Biochemist: The target is UPF0102 protein HXX25_11355 from Alphaproteobacteria.

Target sequence: MTESRRQAEARGRRAERWAALWLVLKGYRIVSLREKTSSGELDIVARKGRILAIVEVKGRNSLADGINALTWHQQQRIIRGTSSFIGRSRQYAGLDIRYDLIVIRPWRLPFHSRQAFWPEGRGSQNFN

Starting minibinder: MKRLYRFLKRQMKLYKRFLKKHGDDDYEEEMKREFYRFMIEYGKEKGYDPEEVRRMLEELDREL

Here is the predicted structure of the unmutated complex.
Amino acid sequence: MTESRRQAEARGRRAERWAALWLVLKGYRIVSLREKTSSGELDIVARKGRILAIVEVKGRNSLADGINALTWHQQQRIIRGTSSFIGRSRQYAGLDIRYDLIVIRPWRLPFHSRQAFWPEGRGSQNFN
Amino acid sequence: MKRLYRFLKRQMKLYKRFLKKHGDDDYEEEMKREFYRFMIEYGKEKGYDPEEVRRMLEELDREL
Repeated sequence: MTESRRQAEARGRRAERWAALWLVLKGYRIVSLREKTSSGELDIVARKGRILAIVEVKGRNSLADGINALTWHQQQRIIRGTSSFIGRSRQYAGLDIRYDLIVIRPWRLPFHSRQAFWPEGRGSQNFN
Repeated sequence: MKRLYRFLKRQMKLYKRFLKKHGDDDYEEEMKREFYRFMIEYGKEKGYDPEEVRRMLEELDREL
């Protein structure tokens, strides 16, 4: 295991904590952090009113790099993992699922893209 | 009472509760700096003196 890989993992955990704090200060309640599913981890599950936000976090040096880091394959894994997650409990029934992206950059406020993708948007715009 | 002070108090309570649930000693000092920065930027956008906001945050931090 290289030092560079270990440093990258630590940066990822740091970025996730910043994103979670940012969501809390914007009025979201954190439901779960680094939620494990059969399809992988969901970075942040947060709730505000009837919205259940599934938030992917990217720590990058630029906004463009952060946006480009969210690939179609990652989107599909997140969607599948979300289905597994919400199926675990009736408490999520009836909530509006929204898939978001937060990009964390050094010395900049977090960038929060609401509805960065959706299940039926294959090949469509990722940002509205 | 000042509306800014009530807002900052609410945010400070949320921040401290967040630290209790999700905090990491390795990041605590950095998170405090970022929290202060977020609140000061908020106050500035609303027309408040950054130094006054900082003093309120320091007072709330000691009280809560």

Structural biologist: All structures and binding effects here are computed predictions, not laboratory measurements.

Biochemist: If E30->V goes into the binder, is the complex more or less stable?

Structural biologist: Less stable, by prediction. In the binder's second helix, E30 forms a salt bridge with target R14 and rests against target W18. Valine still touches the tryptophan but has no charge, so the missing salt bridge is the likely cost. The starting design stays.

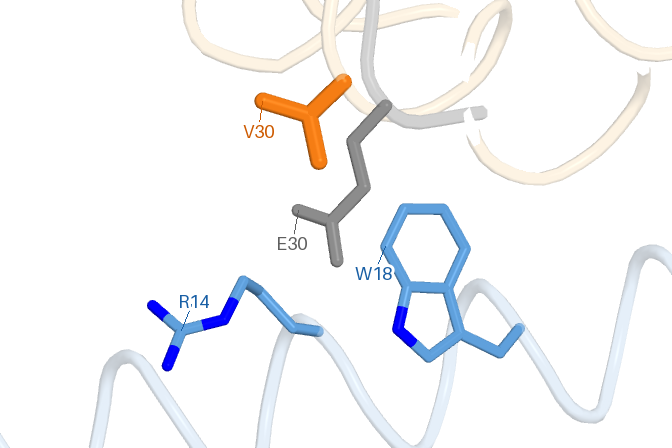
E30->V beside target R14 and W18, with the old side chain gray, the new one orange and target residues blue. Here and below, any dashes link polar atoms that lie close in one sampled model; the discussion ignores those that don't recur across predictions.

Biochemist: Is Q11->F with Y27->H something I'd regret ordering?

Structural biologist: Probably; predicted binding gets much worse. Binder Q11, in the first helix, touches target L25 and hydrogen-bonds to its backbone, while Y27, in the binder's loop, lies against target R14. Phenylalanine's side chain cannot make that bond, but this candidate has no reliable modelled position on the target, so neither mutation can be singled out.

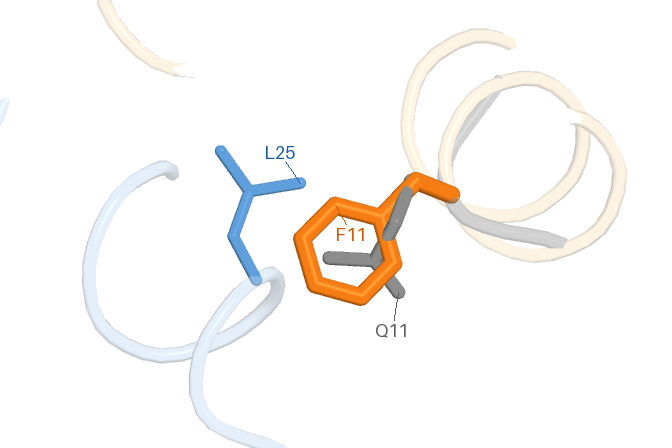
Q11->F near target L25, with the candidate overlaid on the earlier design's pose.

Biochemist: Would switching to L14->N plus D24->E improve our hit?

Structural biologist: No, it's a predicted setback. In the first helix, asparagine still meets target V24, though a polar amide should suit valine less than leucine does. In the loop, the longer glutamate keeps aspartate's salt bridge to target R17, but binder Y27 loses touch with target R14. Either mutation could be responsible, and neither is kept.

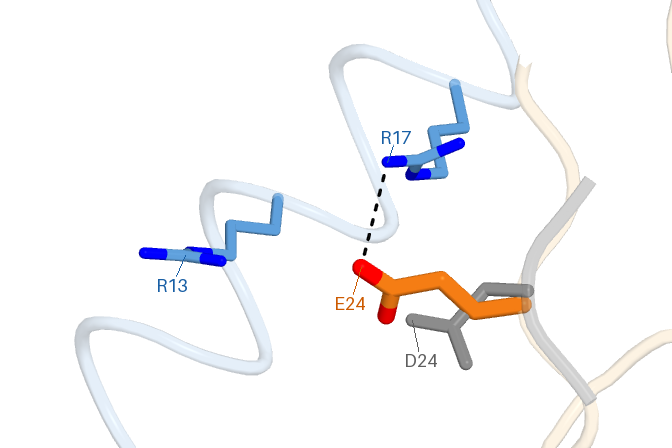
D24->E with target R13 and R17.

Biochemist: Does R37->M together with F38->A hurt binding?

Structural biologist: No, it helps predicted binding greatly. Both sit in the second helix. Binder R37 only grazes target R108 and L109, whereas methionine settles against target W107 and L109. Binder F38 contacts target W22, L25, L109 and P110, while the little alanine meets target W18 instead.

Elsewhere, binder L14 gains target L25 and binder E41 gains target L109, although binder D24 and E30 stop nestling against target R17 and W18, respectively. Removing the ring may let the helices seat better, and methionine may suit a hydrophobic patch beside a positive charge. The mutations share the credit, and this becomes the best design so far.

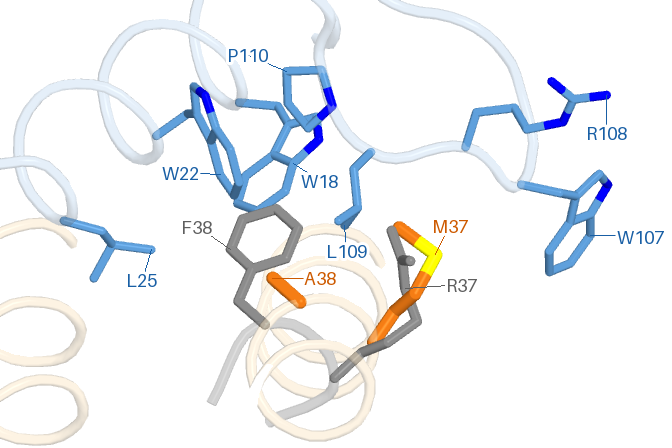
F38->A and R37->M among target W18, W22, L25 and W107 through P110.

Biochemist: With A38->W and M39->W, does that binder become less sticky?

Structural biologist: Yes, far less sticky in the prediction. Binder W38 reaches beyond target W18 to L21, W22, L25, L109 and P110. Its neighbour in the second helix goes from brushing target L25 to leaning on both W22 and L25. Added contact need not mean a better fit, and two bulky rings may crowd this face. Both are dropped.

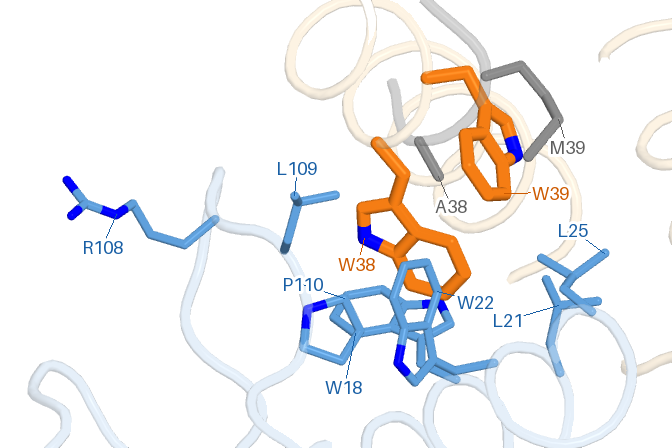
A38->W and M39->W with target residues including W18, L21, W22, L25 and L109.

Biochemist: Up, down, or flat: binding after E30->T and E41->D?

Structural biologist: Sharply down, as computed. Along the second helix, threonine still touches target R14 but gives up the salt bridge, and the shorter aspartate keeps glutamate's contact with target L109. The lost charge pair is a plausible cause, as with valine, though the aspartate may contribute.

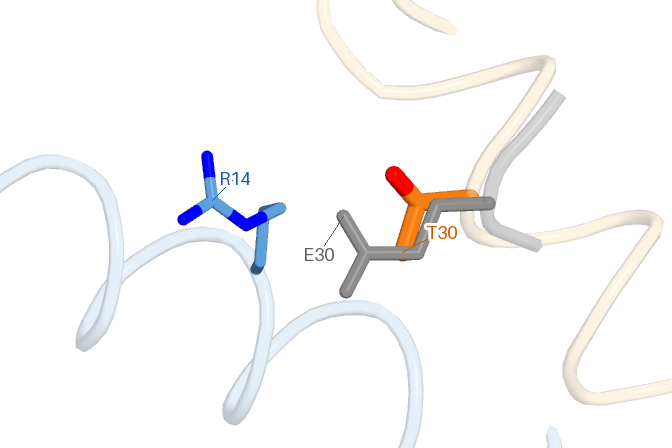
E30->T next to target R14.

Biochemist: With H22->N and E30->D, is the complex more or less stable?

Structural biologist: It's predicted to be much less stable. At the end of the first helix, asparagine keeps the backbone hydrogen bond to target R17 but loses histidine's contact with target L33. Aspartate preserves the salt bridge to target R14, while binder Q11 loses its hydrogen bond to target L25. Keeping the charge is apparently not enough when both side chains shrink.

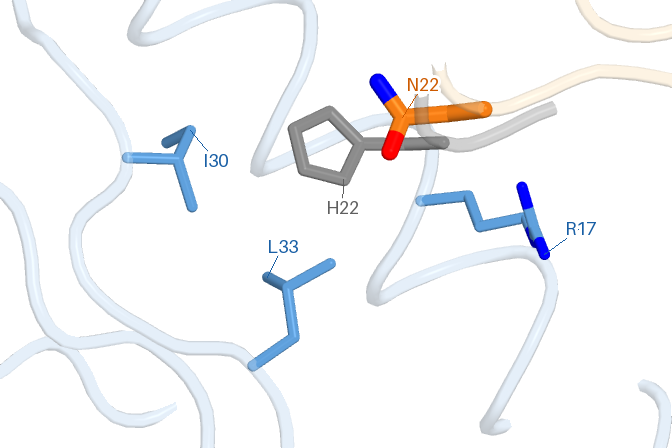
H22->N with target R17, I30 and L33.

Biochemist: Would I regret ordering E41->R, binding-wise?

Structural biologist: Not really; predicted binding is about unchanged. Either side chain at this second-helix position lies against target L109. That contact probably uses the carbon stretch both residues have, which would explain why reversing the charge matters little. The binder keeps E41.

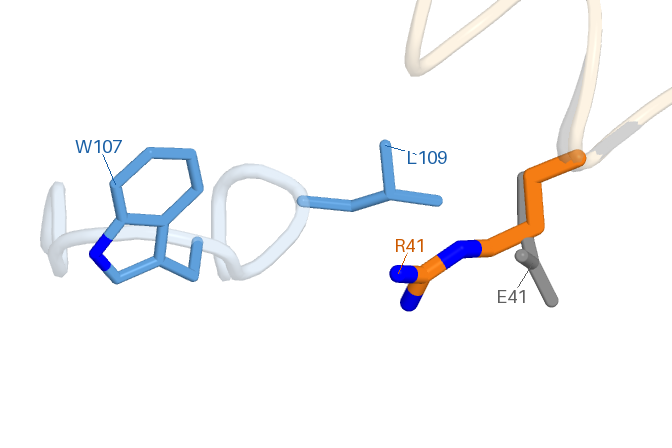
E41->R beside target W107 and L109.

Biochemist: Would trading the best design so far for the Q11->H candidate improve our hit?

Structural biologist: No, it's a large predicted setback. Like glutamine, histidine touches target L25 and hydrogen-bonds to its backbone, so the contacts don't explain the drop. As a lone mutation, though, it shows how sensitive this first-helix position is.

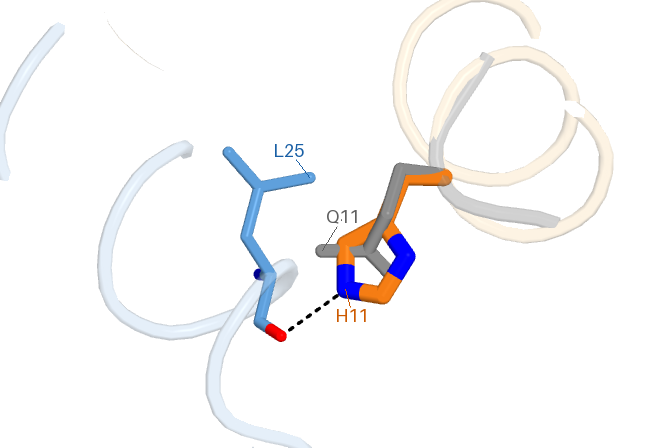
Q11->H next to target L25.

Biochemist: Do Q11->M and E30->I hurt binding?

Structural biologist: Yes, they hurt modelled binding badly. Methionine stays against target L25 without the hydrogen bond, and isoleucine hardly reaches target R14, with no salt bridge. Binder L14 also loses target L25, and binder F18 loses target V24. Replacing both polar anchors with greasy groups seems to loosen the hydrophobic contacts too.

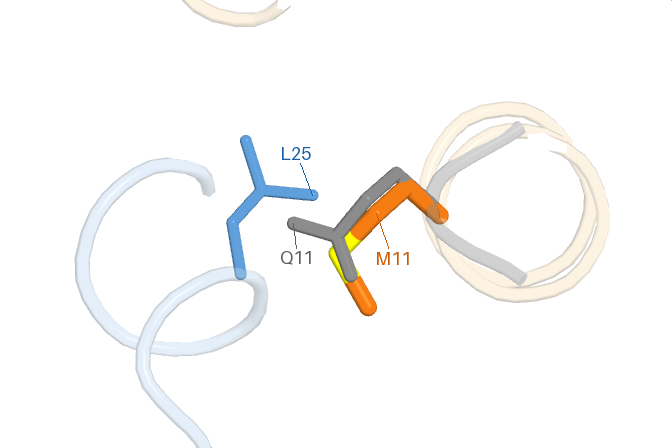
Q11->M beside target L25.

Biochemist: Does the binder become less sticky with F35->L and A38->I?

Structural biologist: Yes, it's expected to be far less sticky. In the best design so far, these second-helix residues meet target L25 and W18, respectively. The candidate finds no dependable placement, so its contacts are unknown. Losing the ring at 35 or fitting a branched side chain at 38 could each disturb the seating.

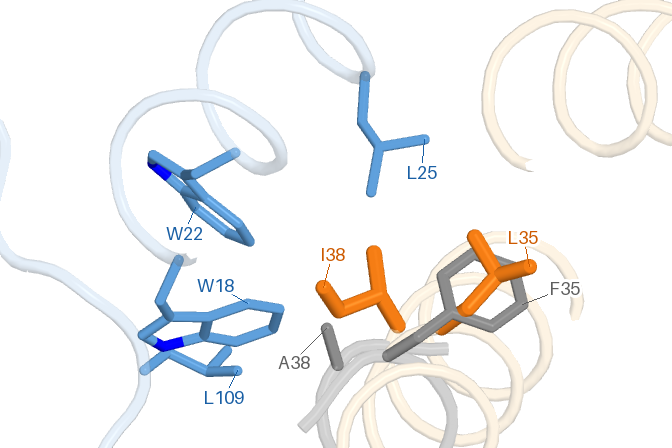
A38->I and F35->L with target W18, W22, L25 and L109.

Biochemist: Binding after Q11->I: up, down, or flat?

Structural biologist: Far down, by prediction. Glutamine's amide bonds to the backbone of target L25, which isoleucine's hydrocarbon side chain cannot do. That may be the cause, but the modelled complex is too uncertain to show what isoleucine touches. The binder keeps Q11.

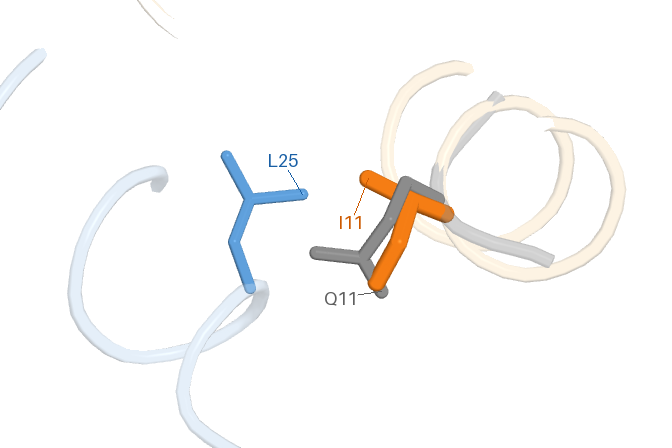
Q11->I near target L25, with the candidate superimposed on the earlier design's pose.

Biochemist: If H22->Y goes in, is the complex more or less stable?

Structural biologist: More stable, as modelled. Tyrosine retains the backbone hydrogen bond to target R17 and the contact with target L33, and also reaches target I30. The longer aromatic side chain probably covers these hydrophobic strand residues better than histidine. It joins M37 and A38 in the best design so far.

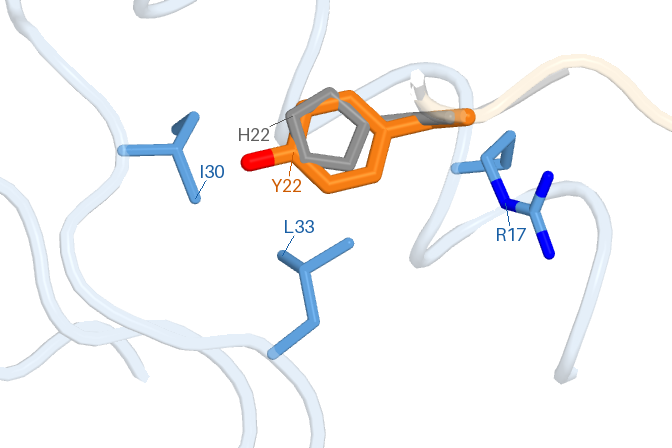
H22->Y with target R17, I30 and L33.

Biochemist: Is F18->L with F35->H an order I'd regret?

Structural biologist: Probably; computed binding gets much worse. Binder F18, in the first helix, covers target A20, L21 and V24, while binder F35, in the second, meets target L25. A smaller leucine and a more polar histidine may cover this greasy surface poorly, but there is no trustworthy bound arrangement to confirm that. Both phenylalanines stay.

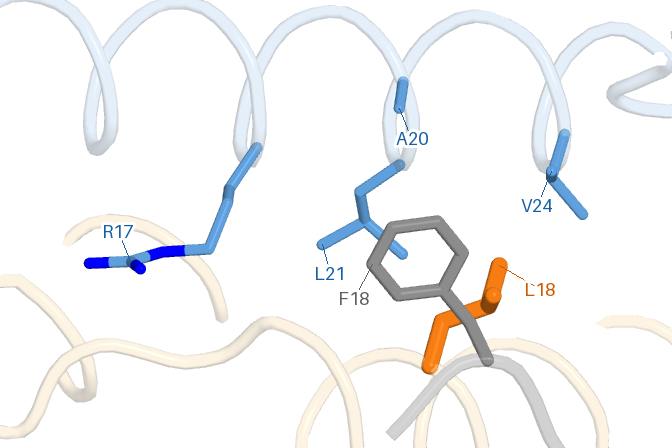
F18->L among target R17, A20, L21 and V24.

Biochemist: Would moving to Q11->K plus Y42->I improve our hit?

Structural biologist: No, it's a lateral change in predicted binding. Lysine, flexible and a hydrogen-bond donor like glutamine, preserves both the contact and the backbone bond with target L25. In the second helix, isoleucine touches target W22, where tyrosine has no consistent partner. Both mutations may be neutral, or their effects may cancel. Neither carries forward.

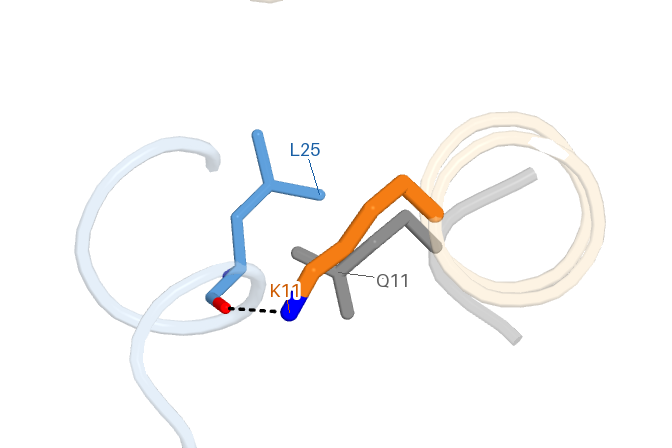
Q11->K beside target L25.

Biochemist: Does Y27->L hurt binding?

Structural biologist: No, predicted binding is essentially unchanged. In the best design so far, this loop tyrosine hydrogen-bonds to target R13 and lies along target R13 and R14. Leucine gives up the bond and rests against target R14 and R17, apparently an even trade. Tyrosine stays.

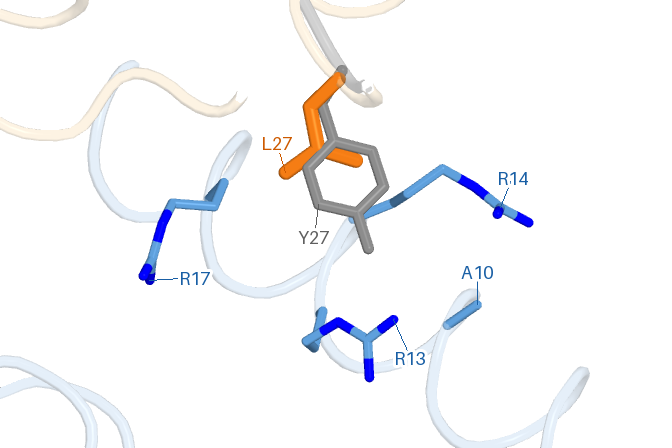
Y27->L among target A10, R13, R14 and R17.

Biochemist: With Q11->Y and M31->D, does the binder become less sticky?

Structural biologist: Yes, much less sticky by prediction. Binder M31, in the second helix, nestles among target R17, W18 and L21, so aspartate would put a charge into largely hydrophobic surroundings. Tyrosine may also disrupt binder Q11's bond to target L25. Both ideas are inferences, since the candidate has no convincing docked position.

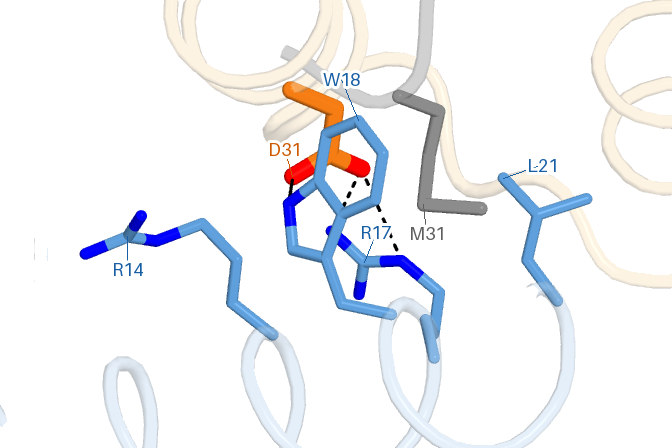
M31->D with target R14, R17, W18 and L21.

Biochemist: Up, down, or flat after Y27->E?

Structural biologist: Flat, as computed. Glutamate loses tyrosine's interactions with target R13, still touches target R14 and forms a salt bridge with target R17. Arginines offer both charged tips and carbon stems, which may be why this loop position accepts such different residues. The binder keeps Y27.

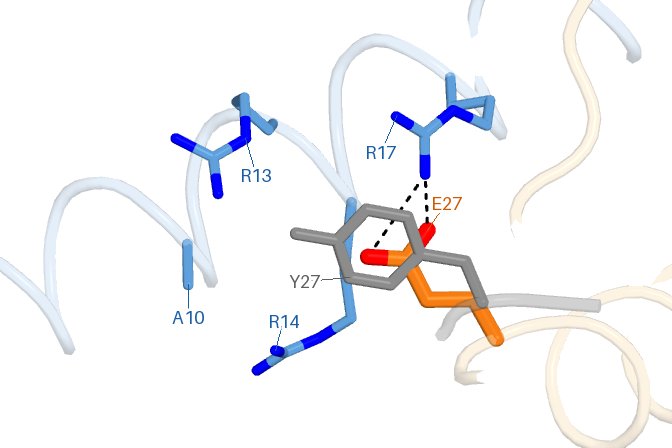
Y27->E among target A10, R13, R14 and R17.

Biochemist: Which design comes out best overall?

Structural biologist: The one carrying R37->M, F38->A and H22->Y. It is predicted to bind far better than the starting design, and its interface is modelled with confidence.

Final sequence: MKRLYRFLKRQMKLYKRFLKKYGDDDYEEEMKREFYMAMIEYGKEKGYDPEEVRRMLEELDREL

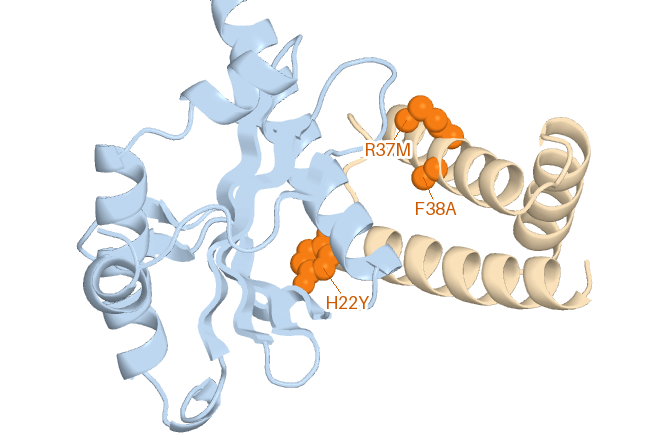
The whole final complex, with the target pale blue, the binder pale orange and side chains that differ from the start as orange spheres.

Biochemist: So what does this target want from a binder?

Structural biologist: The predictions favor hydrophobic cover for the target helix running through W18 to L25, supplied by binder L14, Y15, F18, M31 and F35, although the mutations probing that cover all come in pairs. They favor methionine at binder 37, by target L109, together with a small alanine at 38, by target W18 and W22. At binder 22, they prefer a tyrosine that reaches target I30 and L33.

Around that core, they favor binder E30 paired with target R14, and binder Q11 bonded to the backbone of target L25. Lysine at 11 is tolerated alongside Y42->I, but histidine is not, despite keeping the bond. There is more freedom at binder 27, which accepts leucine or glutamate, and at 41, which accepts either charge.

They argue against rings or hydrophobic residues at binder 11 and against removing the acid at 30. With less certainty about individual mutations, they also argue against bulk at 38 and polar substitutions in the hydrophobic face.